Side-chain swaps in a nanobody against ZapA

The target is cell division protein ZapA from Malikia: MSQRNASQKLEVQIMGQSYTLSCPEGGAAALQDAVDKVDATMCAIRDAGRIKSRDRIAVLACLNIAHELGQGQAEASHQQRLGSLLERLDQALASNDSPEPATR

The starting nanobody, numbered sequentially rather than by an antibody scheme: QVQLQESGGGLVQPGGSLRLSCAASGSTSNFPYMGWYRQAPGKQRELVAAIKIPGRTNYADSVKGRFTISRDNAKNTVYLQMNSLKPEDTAVYYCTALTDEFFLLYWGQGTQVTVSS

The two are predicted to dock like this:
Amino acid sequence: MSQRNASQKLEVQIMGQSYTLSCPEGGAAALQDAVDKVDATMCAIRDAGRIKSRDRIAVLACLNIAHELGQGQAEASHQQRLGSLLERLDQALASNDSPEPATR
Amino acid sequence: QVQLQESGGGLVQPGGSLRLSCAASGSTSNFPYMGWYRQAPGKQRELVAAIKIPGRTNYADSVKGRFTISRDNAKNTVYLQMNSLKPEDTAVYYCTALTDEFFLLYWGQGTQVTVSS
Repeated sequence: MSQRNASQKLEVQIMGQSYTLSCPEGGAAALQDAVDKVDATMCAIRDAGRIKSRDRIAVLACLNIAHELGQGQAEASHQQRLGSLLERLDQALASNDSPEPATR
Repeated sequence: QVQLQESGGGLVQPGGSLRLSCAASGSTSNFPYMGWYRQAPGKQRELVAAIKIPGRTNYADSVKGRFTISRDNAKNTVYLQMNSLKPEDTAVYYCTALTDEFFLLYWGQGTQVTVSS
């Protein structure tokens, strides 16, 4: 008889409301990090004082997190391109190893 | 593409002081909300202090009277003066800022503060 994967339940608070969430064993830290991110994002939006509806605060928090994920993917791709370009530039400079003139 | 750069962290003895700075670059957006969060190992990230335009502040109970948040709007920079530091203040400190347009929230990379003798 196979055993199901161990799981655990976490009680968390997100902007003053409690939730019970399940995660696989060993996943509690990642889940807590996600909870902390959502809670911090929602609380910051609430504390800015422009939005009072919990539903709108939650939607804006989701949009912010989604936007951050898209930015991270774009930044990683951009950093790979820059690293490649910098490596090619470094190779070109090494093959042209001449003293630079004084700039004074 | 707003970037937040923290500085001023380090190792300090109990009772000592540190001043954290966080500068926002890459945009001329207004930031009606700027603040500091911290995360100790194995703990949830918690609000330390926040400041809103025109200058309203909010502090966690654990730091009231010891920490002071301030900002320089011309430089889009927020500061956290931390006095009477305790070992319980040991954490990674993250800067945050919320823009006026589109309600975009940004986080810094974090700066380590360690309080030990």

Every structure and every effect on binding here is a computational prediction, not a measurement.

1. With arginine in place of Lys52, glycine in place of Leu98, tyrosine in place of Asp100 and phenylalanine in place of Leu105, the binder is predicted to track the parent sequence closely. Tyr100 trades a salt bridge with target Arg50 for packing, and Gly98 loses a faint contact. Arg52 adds a backbone hydrogen bond to target Ala48, while Phe105 leaves target Thr41 for Ile45 and Ala48. Gains and losses may cancel, and the parent stays.

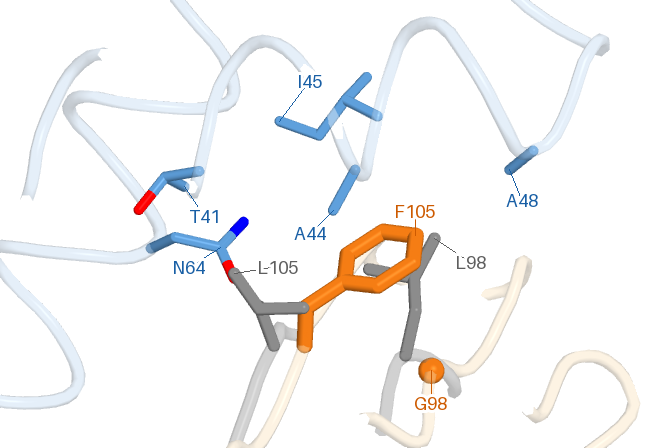
The swaps to Phe105 and Gly98 near target Thr41, Ala44, Ile45 and Ala48, with old side chains gray, new ones orange and target residues blue. Here and below, any dashes link polar atoms that lie close in one sampled model; the text counts only contacts that most of the models share.

2. Introduced together, isoleucine in place of Tyr33, leucine in place of Asp100, tyrosine in place of Leu105 and arginine in place of Tyr106 are a large predicted setback. The replaced residues touch target Asp47, Arg50, Thr41 and Ala44, among others. The variant has no reliable pose, so no single swap can be blamed.

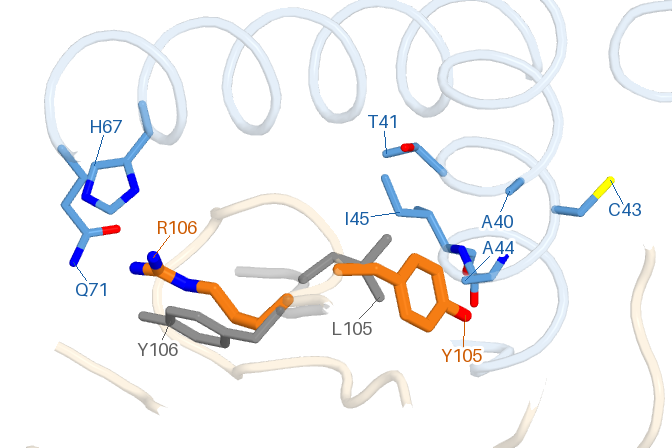
The swaps to Tyr105 and Arg106, laid onto the parent's pose near target Thr41, Ala44, His67 and Gln71.

3. Phenylalanine in place of Tyr33 greatly strengthens predicted binding. This CDR1 ring still rests on target Asp47 and now also reaches Ala48. Without its hydroxyl, it probably settles more easily against the small, nonpolar alanine. This variant becomes the parent sequence.

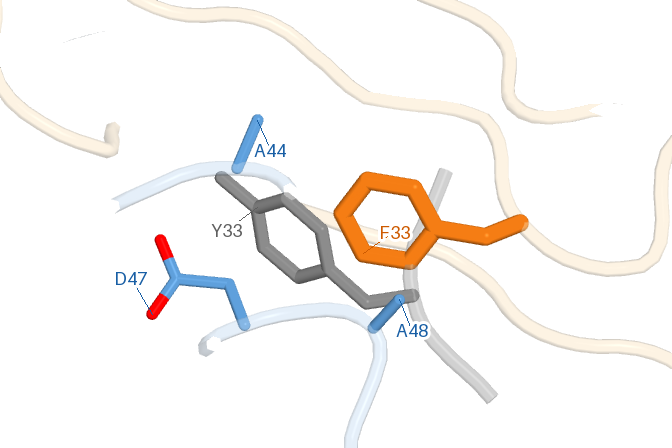
The swap from Tyr33 to phenylalanine beside target Ala44, Asp47 and Ala48.

4. As long as glutamate stands in place of Asp100, the binder is expected to keep pace with the parent sequence. In this parent's model, the CDR3 aspartate only grazes target Arg50, and the longer acid does the same. The swap is not kept.

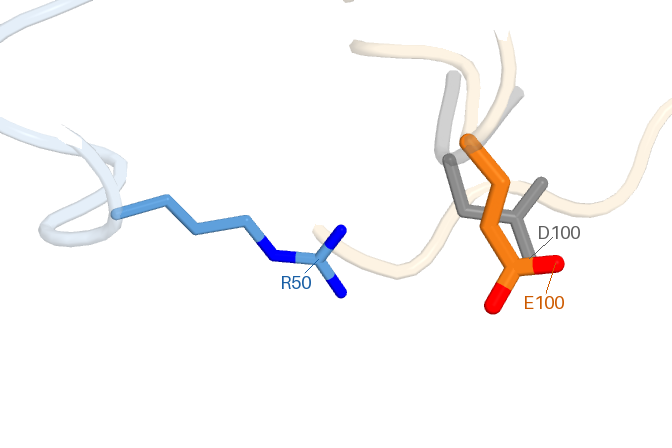
The swap from Asp100 to glutamate near target Arg50.

5. Introduced into CDR1, serine in place of Asn30 is a neutral change for predicted binding. Neither side chain makes lasting contact with ZapA, so Asn30 stays.

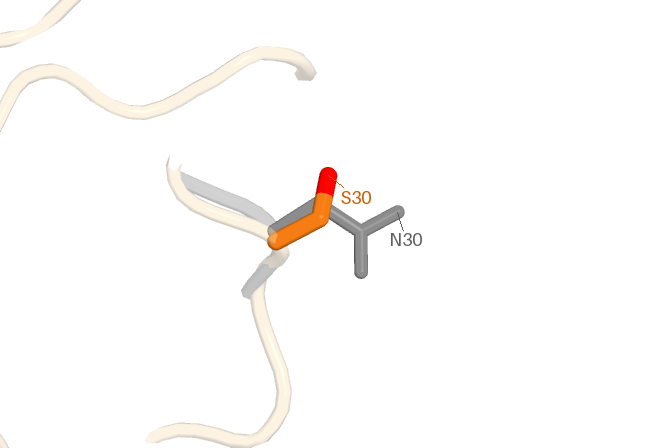
The swap from Asn30 to serine, with the parent laid onto the new pose and no target residue close enough to draw.

6. Glutamine in place of Leu105 sharply weakens predicted binding. The CDR3 leucine packs against target Thr41 and Ala44, and its backbone hydrogen-bonds to target Asn64. The variant yields no trustworthy pose. A polar amide probably suits this largely nonpolar helix surface poorly.

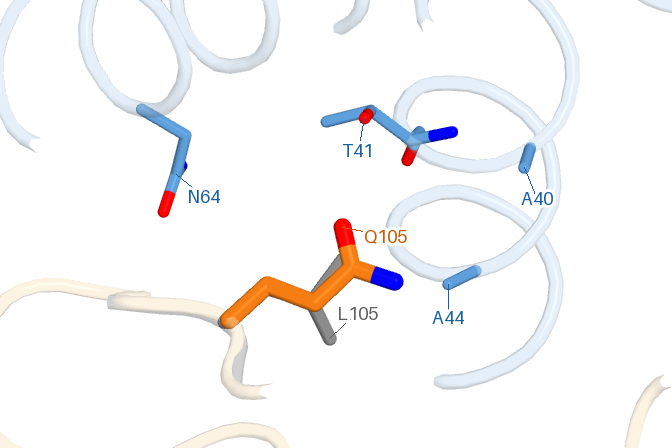
The swap from Leu105 to glutamine near target Ala40, Thr41, Ala44 and Asn64.

7. With alanine in place of Phe33, the binder is predicted to fall far behind the parent sequence. The methyl group touches target Ala48 but no longer reaches Asp47. The binder's framework Leu47 picks up that contact, apparently without making up for the missing ring.

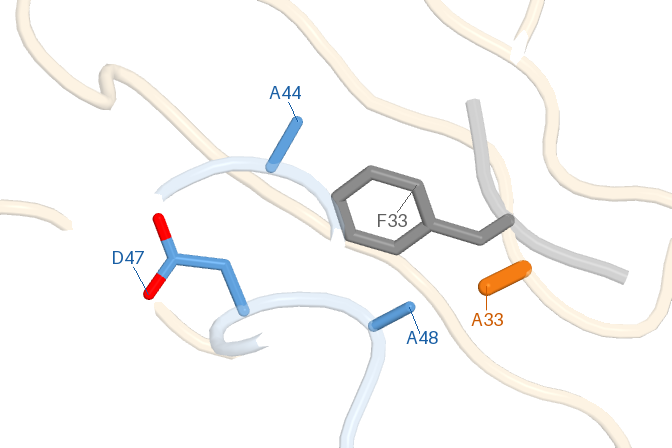
The swap from Phe33 to alanine beside target Ala44, Asp47 and Ala48.

8. Introduced together, tyrosine in place of Pro32, methionine in place of Leu98, tyrosine in place of Phe103 and arginine in place of Leu104 are a predicted improvement. Tyr32 lies against target Ala48 and Arg50, where proline had no stable contact. Met98 packs against target Ile45 and Ala48, whereas leucine only brushed Ala48. Arg104 adds a hydrogen bond to the existing contact with target His67, while Tyr103 holds target Arg50 and Leu60 but loses Ile51. Broader coverage may explain the gain, though no one swap can claim it. All four enter the parent sequence.

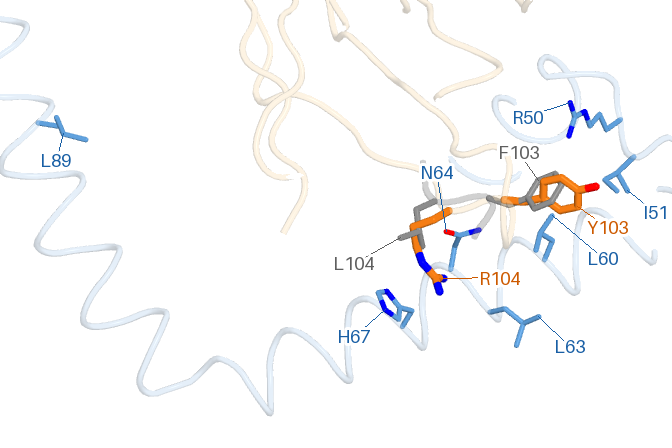
The swaps to Tyr103 and Arg104 near target Arg50, Ile51, Leu60, Asn64 and His67.

9. Leucine in place of Phe33 weakens modelled binding. Like alanine, it keeps target Ala48 and loses Asp47. Hydrophobicity alone seems insufficient here, and a flat ring may be needed to span both residues.

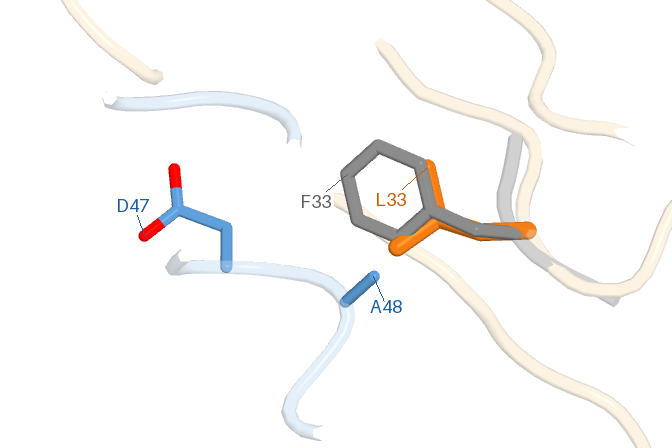
The swap from Phe33 to leucine near target Asp47 and Ala48, with the parent laid onto the new pose.

10. With methionine in place of Phe33, proline in place of Lys52, glutamate in place of Asp100 and threonine in place of Tyr103, the binder is expected to underperform the parent sequence. Glu100 preserves the salt bridge that this parent makes with target Arg50. However, Met33 loses target Asp47, Thr103 loses Arg50, and Pro52 in CDR2 cannot donate lysine's hydrogen bond to the target's Ala48 backbone. Any of these losses could contribute.

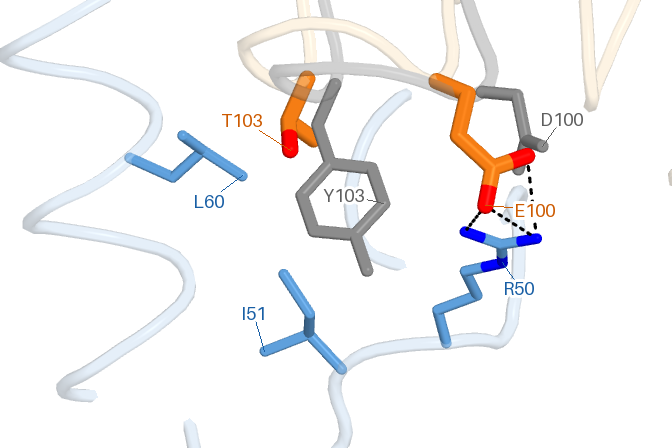
The swaps to Thr103 and Glu100 near target Arg50, Ile51 and Leu60.

11. Introduced into CDR2, glutamate in place of Ile53 is predicted to be neutral. Neither residue engages ZapA steadily. The hydrogen bond from binder Arg104 to target His67 disappears, suggesting that it matters little. The parent stays.

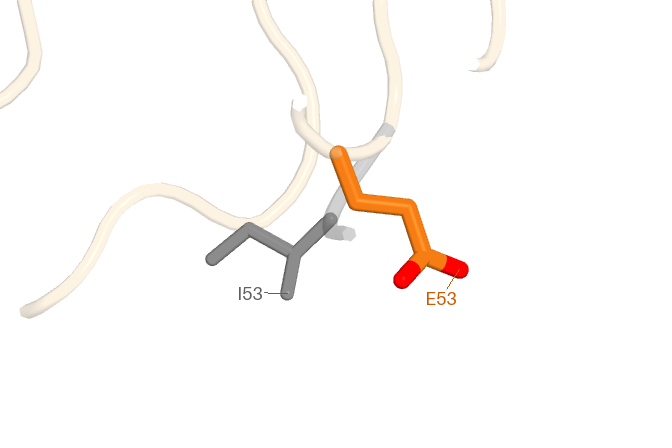
The swap from Ile53 to glutamate, with no target residue close enough to draw.

12. Proline in place of Arg104 leaves predicted binding about the same. Proline packs against target His67 without the hydrogen bond, and neighboring contacts rearrange. Binder Tyr103 lets go of target Arg50, Leu60 and Asn64, while binder Phe102 gains Ala48 and Arg50, and Met98 gains Ala44. The loop seems able to compensate, but Arg104 is retained.

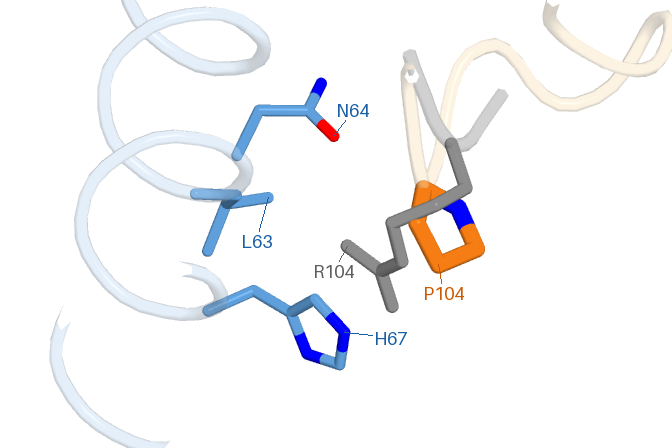
The swap from Arg104 to proline near target Leu63, Asn64 and His67.

13. As long as lysine stands in place of Met98, the binder is predicted to trail the parent sequence. Lysine only skims target Ile45 and Ala48, where methionine packs, and binder Tyr103 loses target Arg50. A charged tip is probably unwelcome on this nonpolar patch.

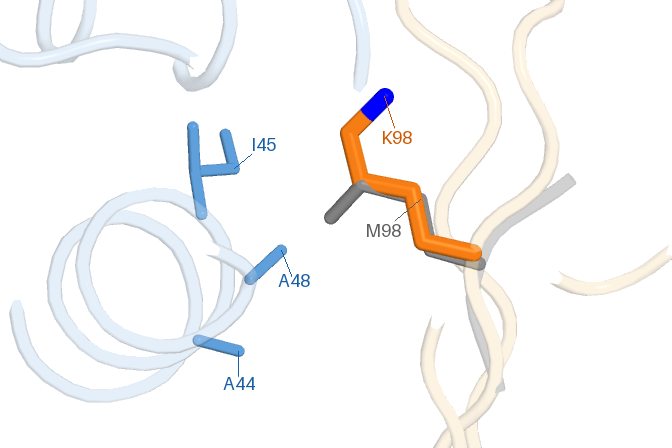
The swap from Met98 to lysine near target Ala44, Ile45 and Ala48.

14. Introduced together, glutamate in place of Tyr32, tyrosine in place of Lys52, proline in place of Tyr103 and phenylalanine in place of Arg104 are a predicted setback. Glu32 forms a salt bridge with target Arg50, but binder Asp100 loses its own. Tyr52 bonds to the target backbone at Asp47 rather than Ala48, and Phe104 packs against target Asn64 and His67. Pro103 gives up target Arg50 and the backbone bond to Asn64. The new contacts apparently fail to offset the losses.

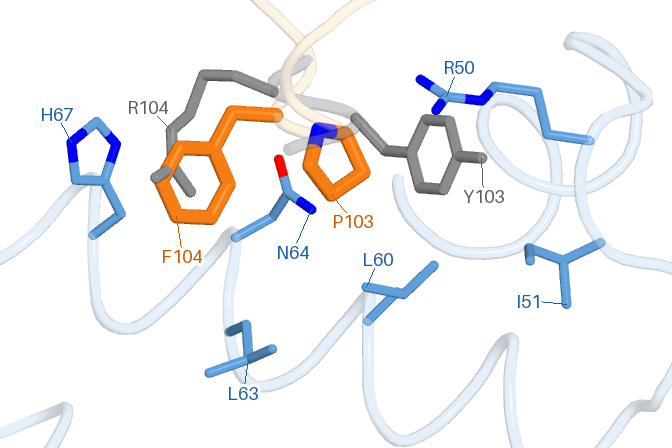
The swaps to Pro103 and Phe104 near target Arg50, Leu60, Asn64 and His67.

15. Arginine in place of Tyr32, arginine in place of Lys52, phenylalanine in place of Tyr103 and lysine in place of Arg104 together weaken computed binding. Arg52 preserves lysine's contacts, Phe103 regains target Ile51, and Lys104 bonds to target His67 without packing against it. Arg32, however, brings a positive charge close to target Arg50. Repulsion is a plausible cause, though this variant does not isolate it.

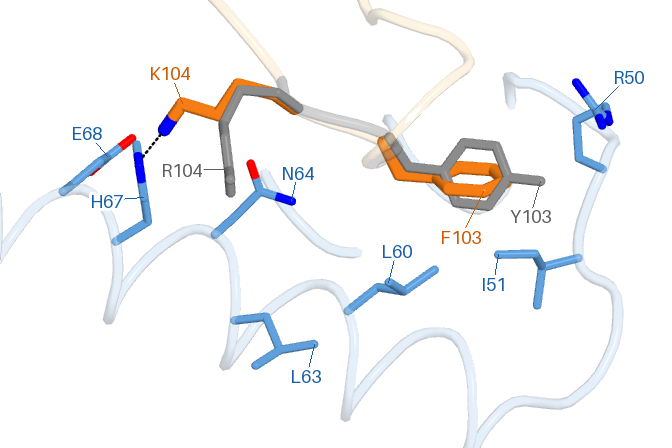
The swaps to Phe103 and Lys104 near target Arg50, Ile51, Leu60 and His67.

16. With serine in place of Tyr32, the binder is expected to stay level with the parent sequence. Serine loses target Ala48 but still touches Arg50 and adds a hydrogen bond to it. A ring therefore seems optional here, although Tyr32 is kept.

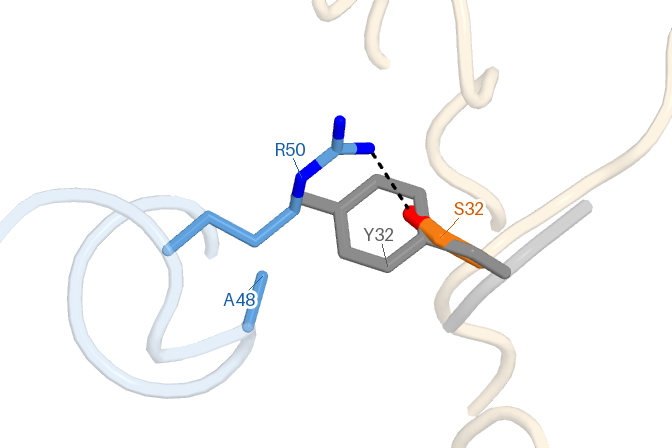
The swap from Tyr32 to serine near target Ala48 and Arg50.

17. Introduced together, leucine in place of Tyr32, tyrosine in place of Phe33, threonine in place of Lys52 and leucine in place of Met98 are a large predicted setback. Leu32 keeps tyrosine's contacts, but Tyr33 and Leu98 move from target Ala48 toward Ala44, and Thr52 loses the backbone hydrogen bond. The whole pose shifts, breaking framework hydrogen bonds from binder Tyr37 to target Asp47 and from binder Gln44 to target Gln13. Undoing the favorable swap at position 33 probably contributes.

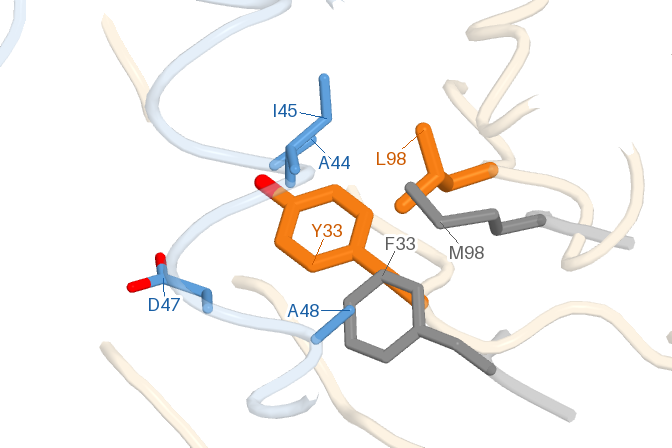
The swaps to Leu98 and Tyr33 near target Ala44, Ile45, Asp47 and Ala48.

The best design overall is variant 8, carrying Tyr32, Phe33, Met98, Tyr103 and Arg104: QVQLQESGGGLVQPGGSLRLSCAASGSTSNFYFMGWYRQAPGKQRELVAAIKIPGRTNYADSVKGRFTISRDNAKNTVYLQMNSLKPEDTAVYYCTAMTDEFYRLYWGQGTQVTVSS

It is predicted to bind far better than the starting nanobody, with moderate confidence in the modelled interface.

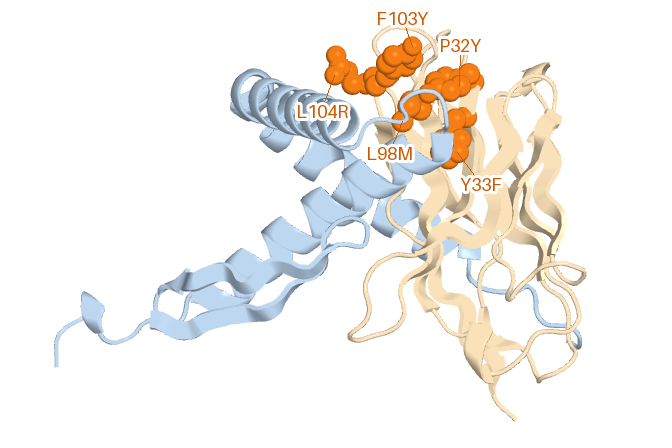
The final complex, with ZapA pale blue, the binder pale orange and side chains that differ from the start as orange spheres.

The predictions favor nonpolar coverage of the ZapA helix running from Ala40 to Ala48. The clearest preferences in the binder are phenylalanine at 33 over target Asp47 and Ala48, a hydrophobic residue such as leucine at 105 against target Thr41 and Ala44, and methionine at 98 against target Ile45 and Ala48.

Around this core, the best model has an acid at binder position 100 and a ring at 103 beside target Arg50, with Lys52 bonding to the target backbone, although these positions are not shown individually to be essential. Framework Tyr37, Gln44, Arg45 and Trp107 add further contacts. Binder positions 30, 32, 53 and 104 each tolerate the single swap tried there.

The predictions argue against a nonaromatic residue or a ring hydroxyl at 33, a polar amide at 105 and lysine at 98. More tentatively, they favor keeping positive charge at 32 away from target Arg50.